# A minibinder against the putative toxin RelE3

The starting design is an 81-residue helical minibinder, modelled with three of its helices resting against the putative toxin RelE3 from Crenothrix polyspora.

Target sequence: MPQIIYSDQSNRDLARLSEFMAKIEPTLRSRVVITIVNAIERLKIFPEIAKPSQDKKYQHMRELFIPFGAAGYAALYEYQEKTDTILIASIRHVREAGYKLNQ

Starting design: MSPEERASARKTRRRLAAVRALVREKGLTPEDLERAIERLAGGDSIDPELDDALSGRDADQSMTFKVHILFTALAELKARQ

Computed backbone of the complex, before any changes:
Amino acid sequence: MPQIIYSDQSNRDLARLSEFMAKIEPTLRSRVVITIVNAIERLKIFPEIAKPSQDKKYQHMRELFIPFGAAGYAALYEYQEKTDTILIASIRHVREAGYKLNQ
Amino acid sequence: MSPEERASARKTRRRLAAVRALVREKGLTPEDLERAIERLAGGDSIDPELDDALSGRDADQSMTFKVHILFTALAELKARQ
């Protein structure tokens, strides 16, 4: 099975997203983290399930949508076949991405 | 992979090995690992011995990394049943 590696940026992203949720709905803080990490863990089974990123800067990467409530999160990742490694490059809330990234 | 990515991969393997050893030594159950995941993800502390295994020598080890290692160990433990 592939090994998952979280970049420093993705670690900061998850911390930021969980802290934001803690301010809005403290009882959901753990749910956000668990939902995201669990969805990412499933990439070990289906490393290429997500569609390629539509961002020209990241055409070699894929974007995993992670449903949560009425919206969700997205994880930008790359599957490196030669090393059997999944690199998680960035994580964001879809509302953030919908305004800025996928243009 | 970059040198940083290779270092992270080695760290991941080492931390997982330390957690596996602790699971065997203390007879940790899937429920124990699930509770630790929930507490860490909620910003709470966990059993110090388990936290030490997850951190190793890195006092600033991220919560994301710890949760990832625990999920991996949990999946392995459940697969033995």

Binder helix 1 lies along the target strand carrying Gln3 and Ile5. Helix 2 meets a target helix at Ser30, Val33 and Ile34. Helix 4 spans both elements, reaching target Ile4 and Tyr6 on the strand and Val37, Glu41 and Lys44 on the helix.

All structures and binding outcomes here come from computation, and none has been measured. Each design is made from, and compared with, the best one so far, called the current lead.

## Binder helices 2 and 4

Q: What does Ala41→Pro in binder helix 2 do?

A: The design ranks far worse. Ala41 nestles against target Ser30, Val33 and Ile34, whereas the proline variant cannot be placed reliably on the target. Proline lacks the backbone amide hydrogen that a helix needs, and it may also crowd a site suited to a methyl group.

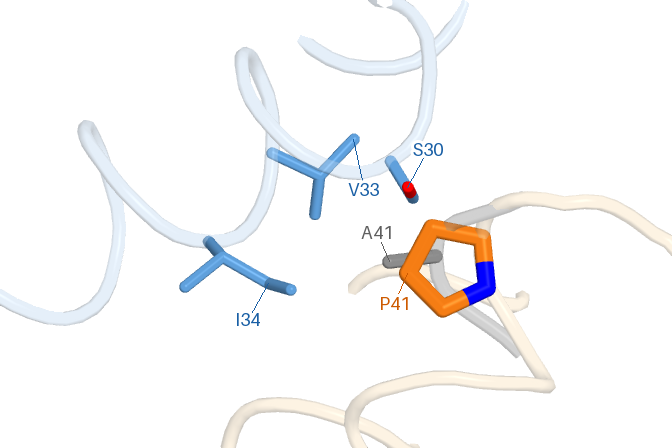
Binder Ala41→Pro, with the old side chain gray, the new one orange, and target Ser30, Val33 and Ile34 blue. Each close-up shows one of several predicted models, with close polar atoms joined by dashes; a bond that most other predictions lack is treated as absent in the text.

Q: How does His68→Ser in binder helix 4 fare?

A: Predicted binding is reduced. His68 lies against target Ile4 and Tyr6 and hydrogen-bonds to Glu41 and the Ile4 backbone. Serine keeps the Tyr6 and Glu41 interactions but seems too short to reach Ile4. Binder Thr64 also loses contact with target Asn11.

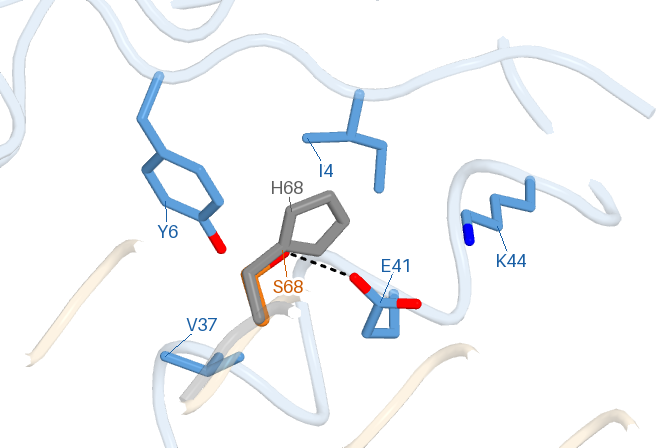
Binder His68→Ser beside target Ile4, Tyr6 and Glu41.

Q: What follows from Thr72→Lys, one turn along the same helix?

A: The change is predicted to be deleterious. Thr72 hydrogen-bonds to target Lys44, and lysine instead brings two positive charges together, which probably repel. Binder Phe71 also stops touching target Glu41.

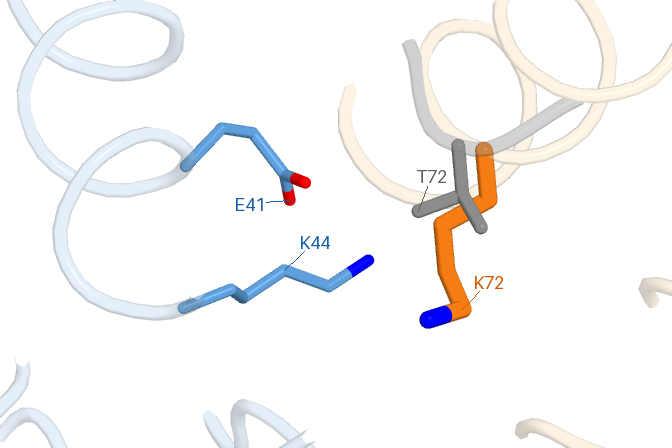
Binder Thr72→Lys with target Glu41 and Lys44.

Q: Where does Phe71→Val in binder helix 4 rank?

A: It ranks better and replaces the starting design as the current lead. The phenyl ring touches target Val37, Asn38 and Glu41, while valine touches Val37 and Glu41. Binder His68 also loses its hydrogen bond to Glu41. These losses do not explain the gain, though a compact side chain may fit this partly polar surface more easily.

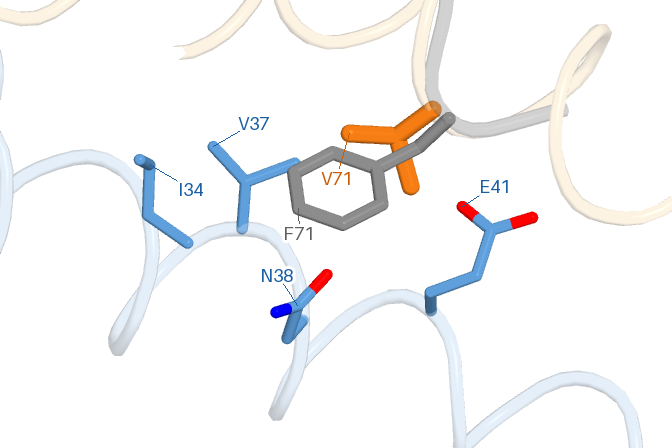
Binder Phe71→Val facing target Val37, Asn38 and Glu41.

Q: What is the effect of Val67→Ile, also in helix 4?

A: The design ranks worse. Valine contacts target Val33 and Val37, but isoleucine reaches only Val37. Although binder His68 regains its bond to target Glu41, binder Ala9 leaves target Ile5 and binder Arg13 loses a hydrogen bond to target Gln3. The extra carbon may shift how the whole binder sits.

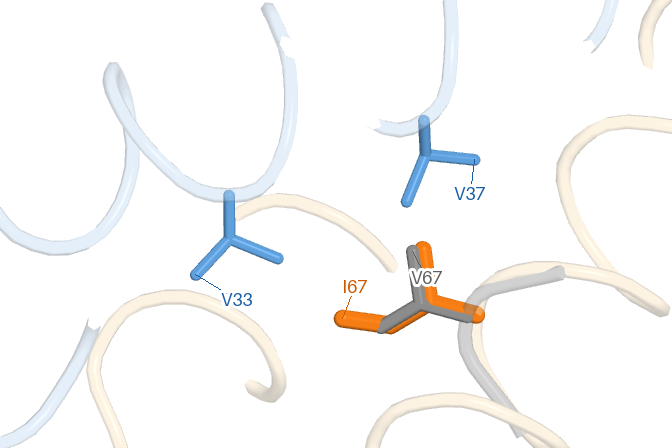
Binder Val67→Ile next to target Val33 and Val37.

## Binder helices 1 and 2

Q: What happens with Ser8→Leu in binder helix 1?

A: Predicted binding is improved, and Leu8 joins Val71 in the current lead. Serine only grazes target Ile5, whereas leucine rests against it and binder Ala9 gives up that contact. A longer side chain plausibly covers this nonpolar residue better.

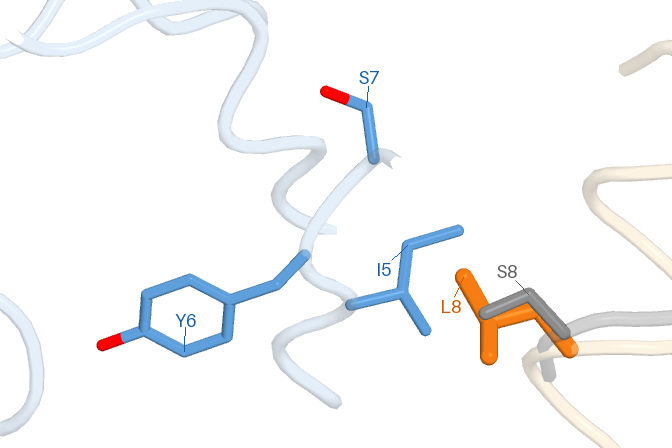
Binder Ser8→Leu alongside target Ile5, Tyr6 and Ser7.

Q: How does Ala41→Lys in binder helix 2 compare?

A: It ranks far worse. The close fit of alanine against target Ser30, Val33 and Ile34 gives way to a complex with no dependable arrangement. A long, charged side chain probably finds neither room nor enough water here.

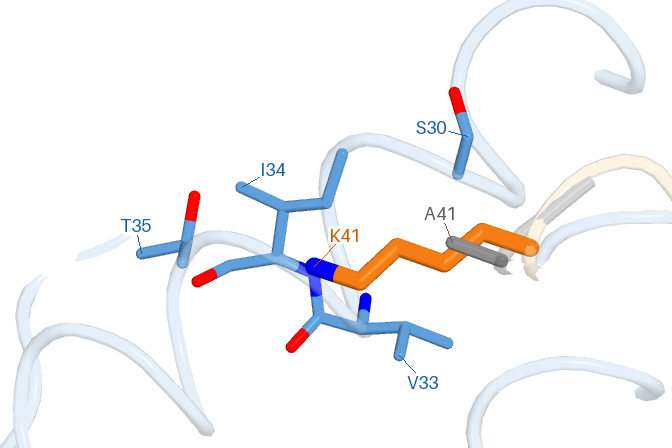
Binder Ala41→Lys, overlaid on the earlier design's pose, with target Ser30, Val33, Ile34 and Thr35.

Q: And Glu38→Ile, one turn earlier in that helix?

A: Predicted binding is greatly reduced. In the current lead, Glu38 hydrogen-bonds to target Ser30. An isoleucine side chain cannot make that bond and only brushes target Ser30 and Ile34, so a polar interaction appears to be lost with little packing in return.

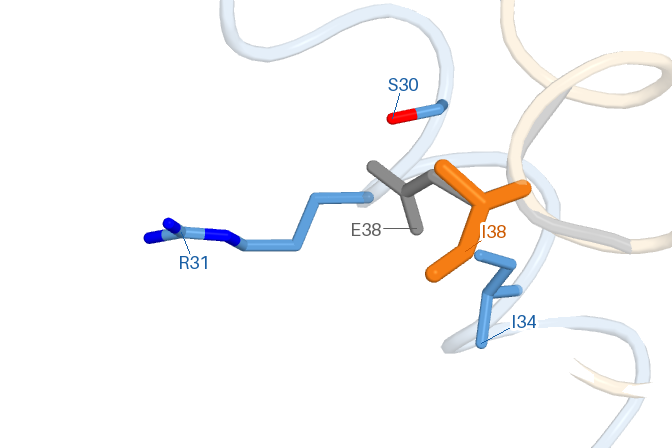
Binder Glu38→Ile near target Ser30, Arg31 and Ile34.

## Binder helices 1 and 4

Q: What do Arg13→His in binder helix 1 and Thr64→Phe in helix 4 do together?

A: The pair is predicted to be strongly deleterious. Arg13 hydrogen-bonds to target Gln3, which histidine scarcely reaches. Thr64 sits against target Tyr6, Asn11 and Leu14, while phenylalanine keeps Leu14 and trades the others for Ala15, Ser18 and Val33. Binder Ala9 returns to target Ile5. Both changes give up contacts with the target strand, and their effects cannot be separated.

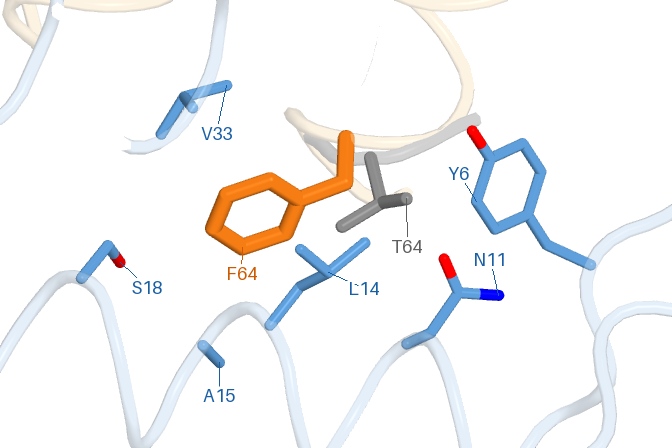
Binder Thr64→Phe among target Tyr6, Asn11, Leu14, Ala15, Ser18 and Val33.

Q: What comes of Thr12→Leu in binder helix 1?

A: The change is predicted to be about neutral and is not kept. Threonine skims target Gln3, Ile4 and Ile5, and leucine makes fuller contact with Gln3. Binder Ala9 gains target Ile5 but loses its backbone hydrogen bond to Gln3, and binder Met1 leaves target Gln80. The gains and losses may cancel.

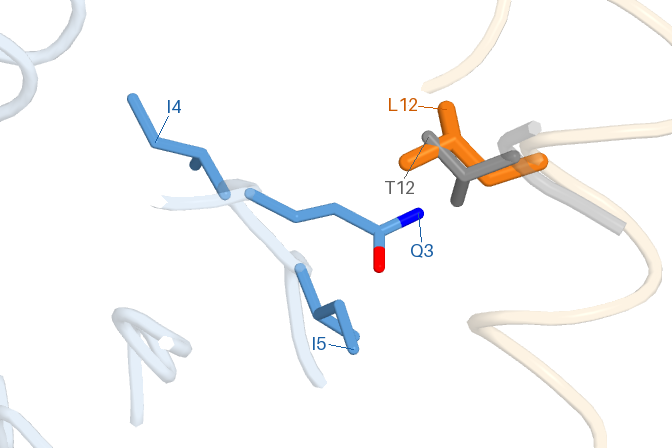
Binder Thr12→Leu beside target Gln3, Ile4 and Ile5.

Q: How does Val71→Gln in binder helix 4 rank?

A: It ranks worse, so valine stays. Glutamine preserves the contact with target Val37 but exchanges packing against Glu41 for a hydrogen bond to Asn38. Phenylalanine also reaches Asn38 and also ranks below valine, suggesting that a compact nonpolar fit matters more than reach.

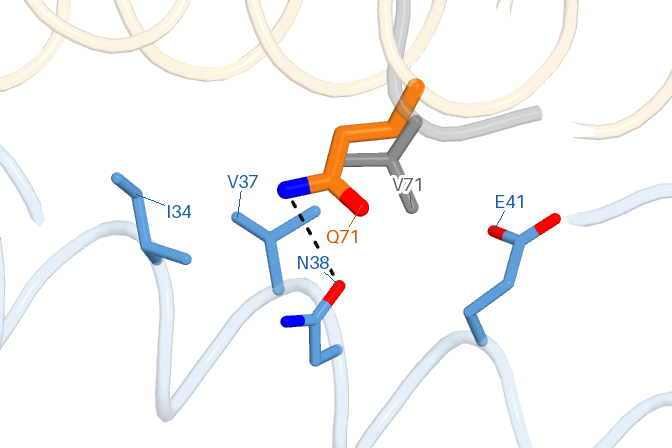
Binder Val71→Gln with target Val37, Asn38 and Glu41.

## The target's first strand and neighbouring surfaces

Q: What is the result of Glu5→Gln with Thr12→Val, both in binder helix 1?

A: The pair is predicted to be beneficial, and both changes enter the current lead. Glu5 touches target Leu87, whereas Gln5 lies against target Ile5 and hydrogen-bonds to Gln80, which binder Met1 no longer touches. Val12 turns threonine's glancing contacts into packing against target Gln3. Either change, or both, could account for the gain.

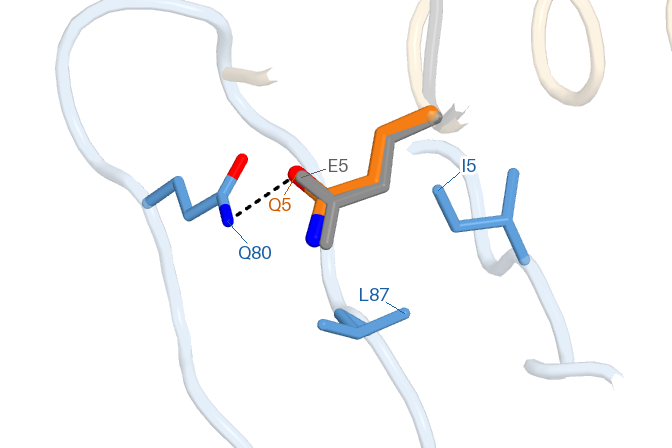
Binder Glu5→Gln with target Ile5, Gln80 and Leu87.

Q: What does Leu8→Gln in the same helix do?

A: Predicted binding is reduced. Both side chains contact target Ile5, and binder Ala9 now does too. However, binder Gln5 loses target Ile5 and Gln80, and binder Val12 loses target Gln3. The cost may lie in these disturbed neighbours.

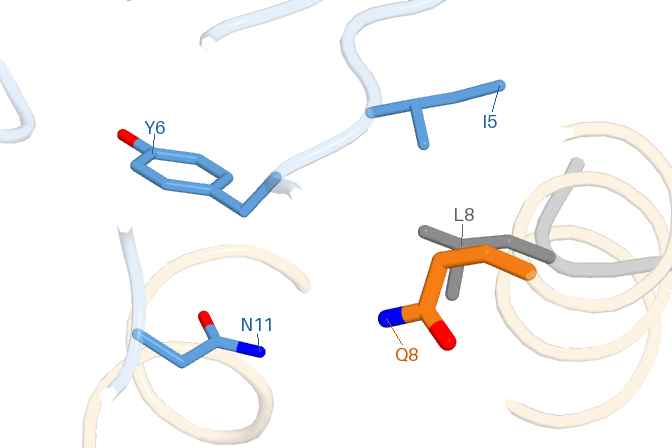
Binder Leu8→Gln near target Ile5, Tyr6 and Asn11.

Q: How does Val12→Ile in binder helix 1 fare?

A: The design ranks worse. Valine rests on target Gln3, but isoleucine meets target Ile5 instead, and binder Gln5 loses its own contact there. The larger side chain may compete for surface that is already covered.

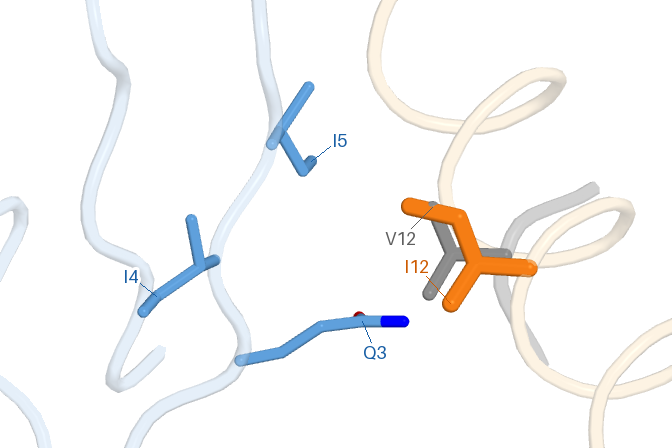
Binder Val12→Ile alongside target Gln3, Ile4 and Ile5.

Q: What happens when Arg13→His in binder helix 1 accompanies Ala41→Gln in helix 2?

A: The design ranks far worse. Arg13 bonds to target Gln3 and Ala41 fits against target Ser30, Val33 and Ile34, but the variant's placement is too uncertain to assign new contacts. Crowding at position 41 would match the proline and lysine results, although His13 may contribute too.

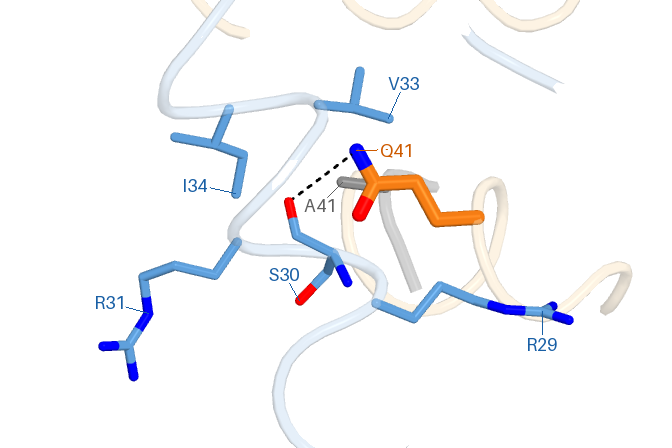
Binder Ala41→Gln facing target Ser30, Val33 and Ile34.

Q: What is the effect of Leu8→Glu in binder helix 1?

A: Predicted binding is essentially unchanged, and leucine is retained. Glutamate also lies against target Ile5, probably through its methylene groups. Binder Ala9 gains that contact, while binder Gln5 loses it and its bond to target Gln80. Unlike glutamine, glutamate leaves binder Val12 on target Gln3, which may explain their different outcomes.

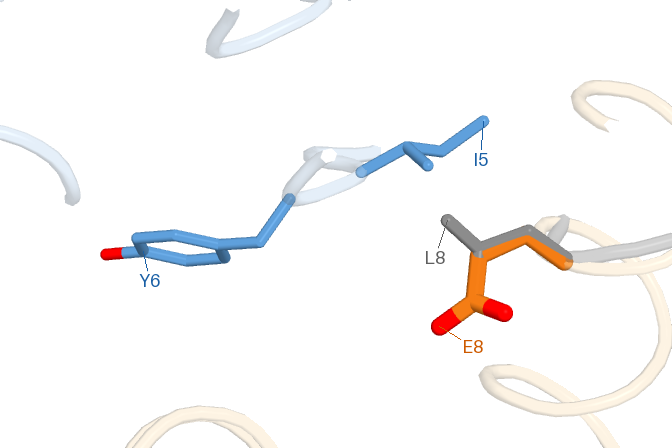
Binder Leu8→Glu beside target Ile5 and Tyr6.

## The whole interface

The best design carries Glu5→Gln, Ser8→Leu, Thr12→Val and Phe71→Val. It ranks far better than the starting design, and its interface is predicted with confidence.

Final design: MSPEQRALARKVRRRLAAVRALVREKGLTPEDLERAIERLAGGDSIDPELDDALSGRDADQSMTFKVHILVTALAELKARQ

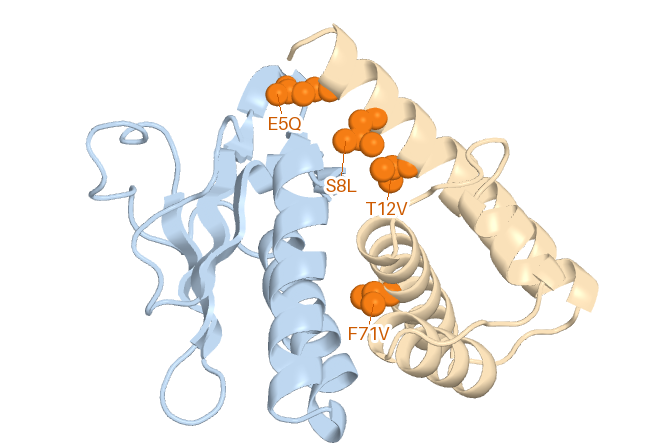
The final complex, with the target pale blue, the binder pale orange, and side chains that differ from the start as orange spheres.

In binder helix 2, the predictions favor a very small residue, Ala41, against target Ser30, Val33 and Ile34, with Glu38 as a hydrogen-bond partner for Ser30. Every design that replaces either ranks far worse.

In helix 4, they favor compact valines at 67 and 71 around target Val37, His68 reaching the target Ile4 backbone, and small, polar Thr72 beside target Glu41 and Lys44. Binder Thr64 bridges target Tyr6, Asn11 and Leu14, though it is never changed alone.

In helix 1, they favor a side chain at 8 that covers target Ile5, with leucine and glutamate about equal and glutamine behind. Binder Gln5 and Val12 are favored as a pair, and Arg13 supplies a hydrogen bond to target Gln3.

The predictions argue against proline or long side chains at binder position 41, isoleucine at 12, 38 or 67, a short serine at 68, bulk at 71, and a positive charge at 72.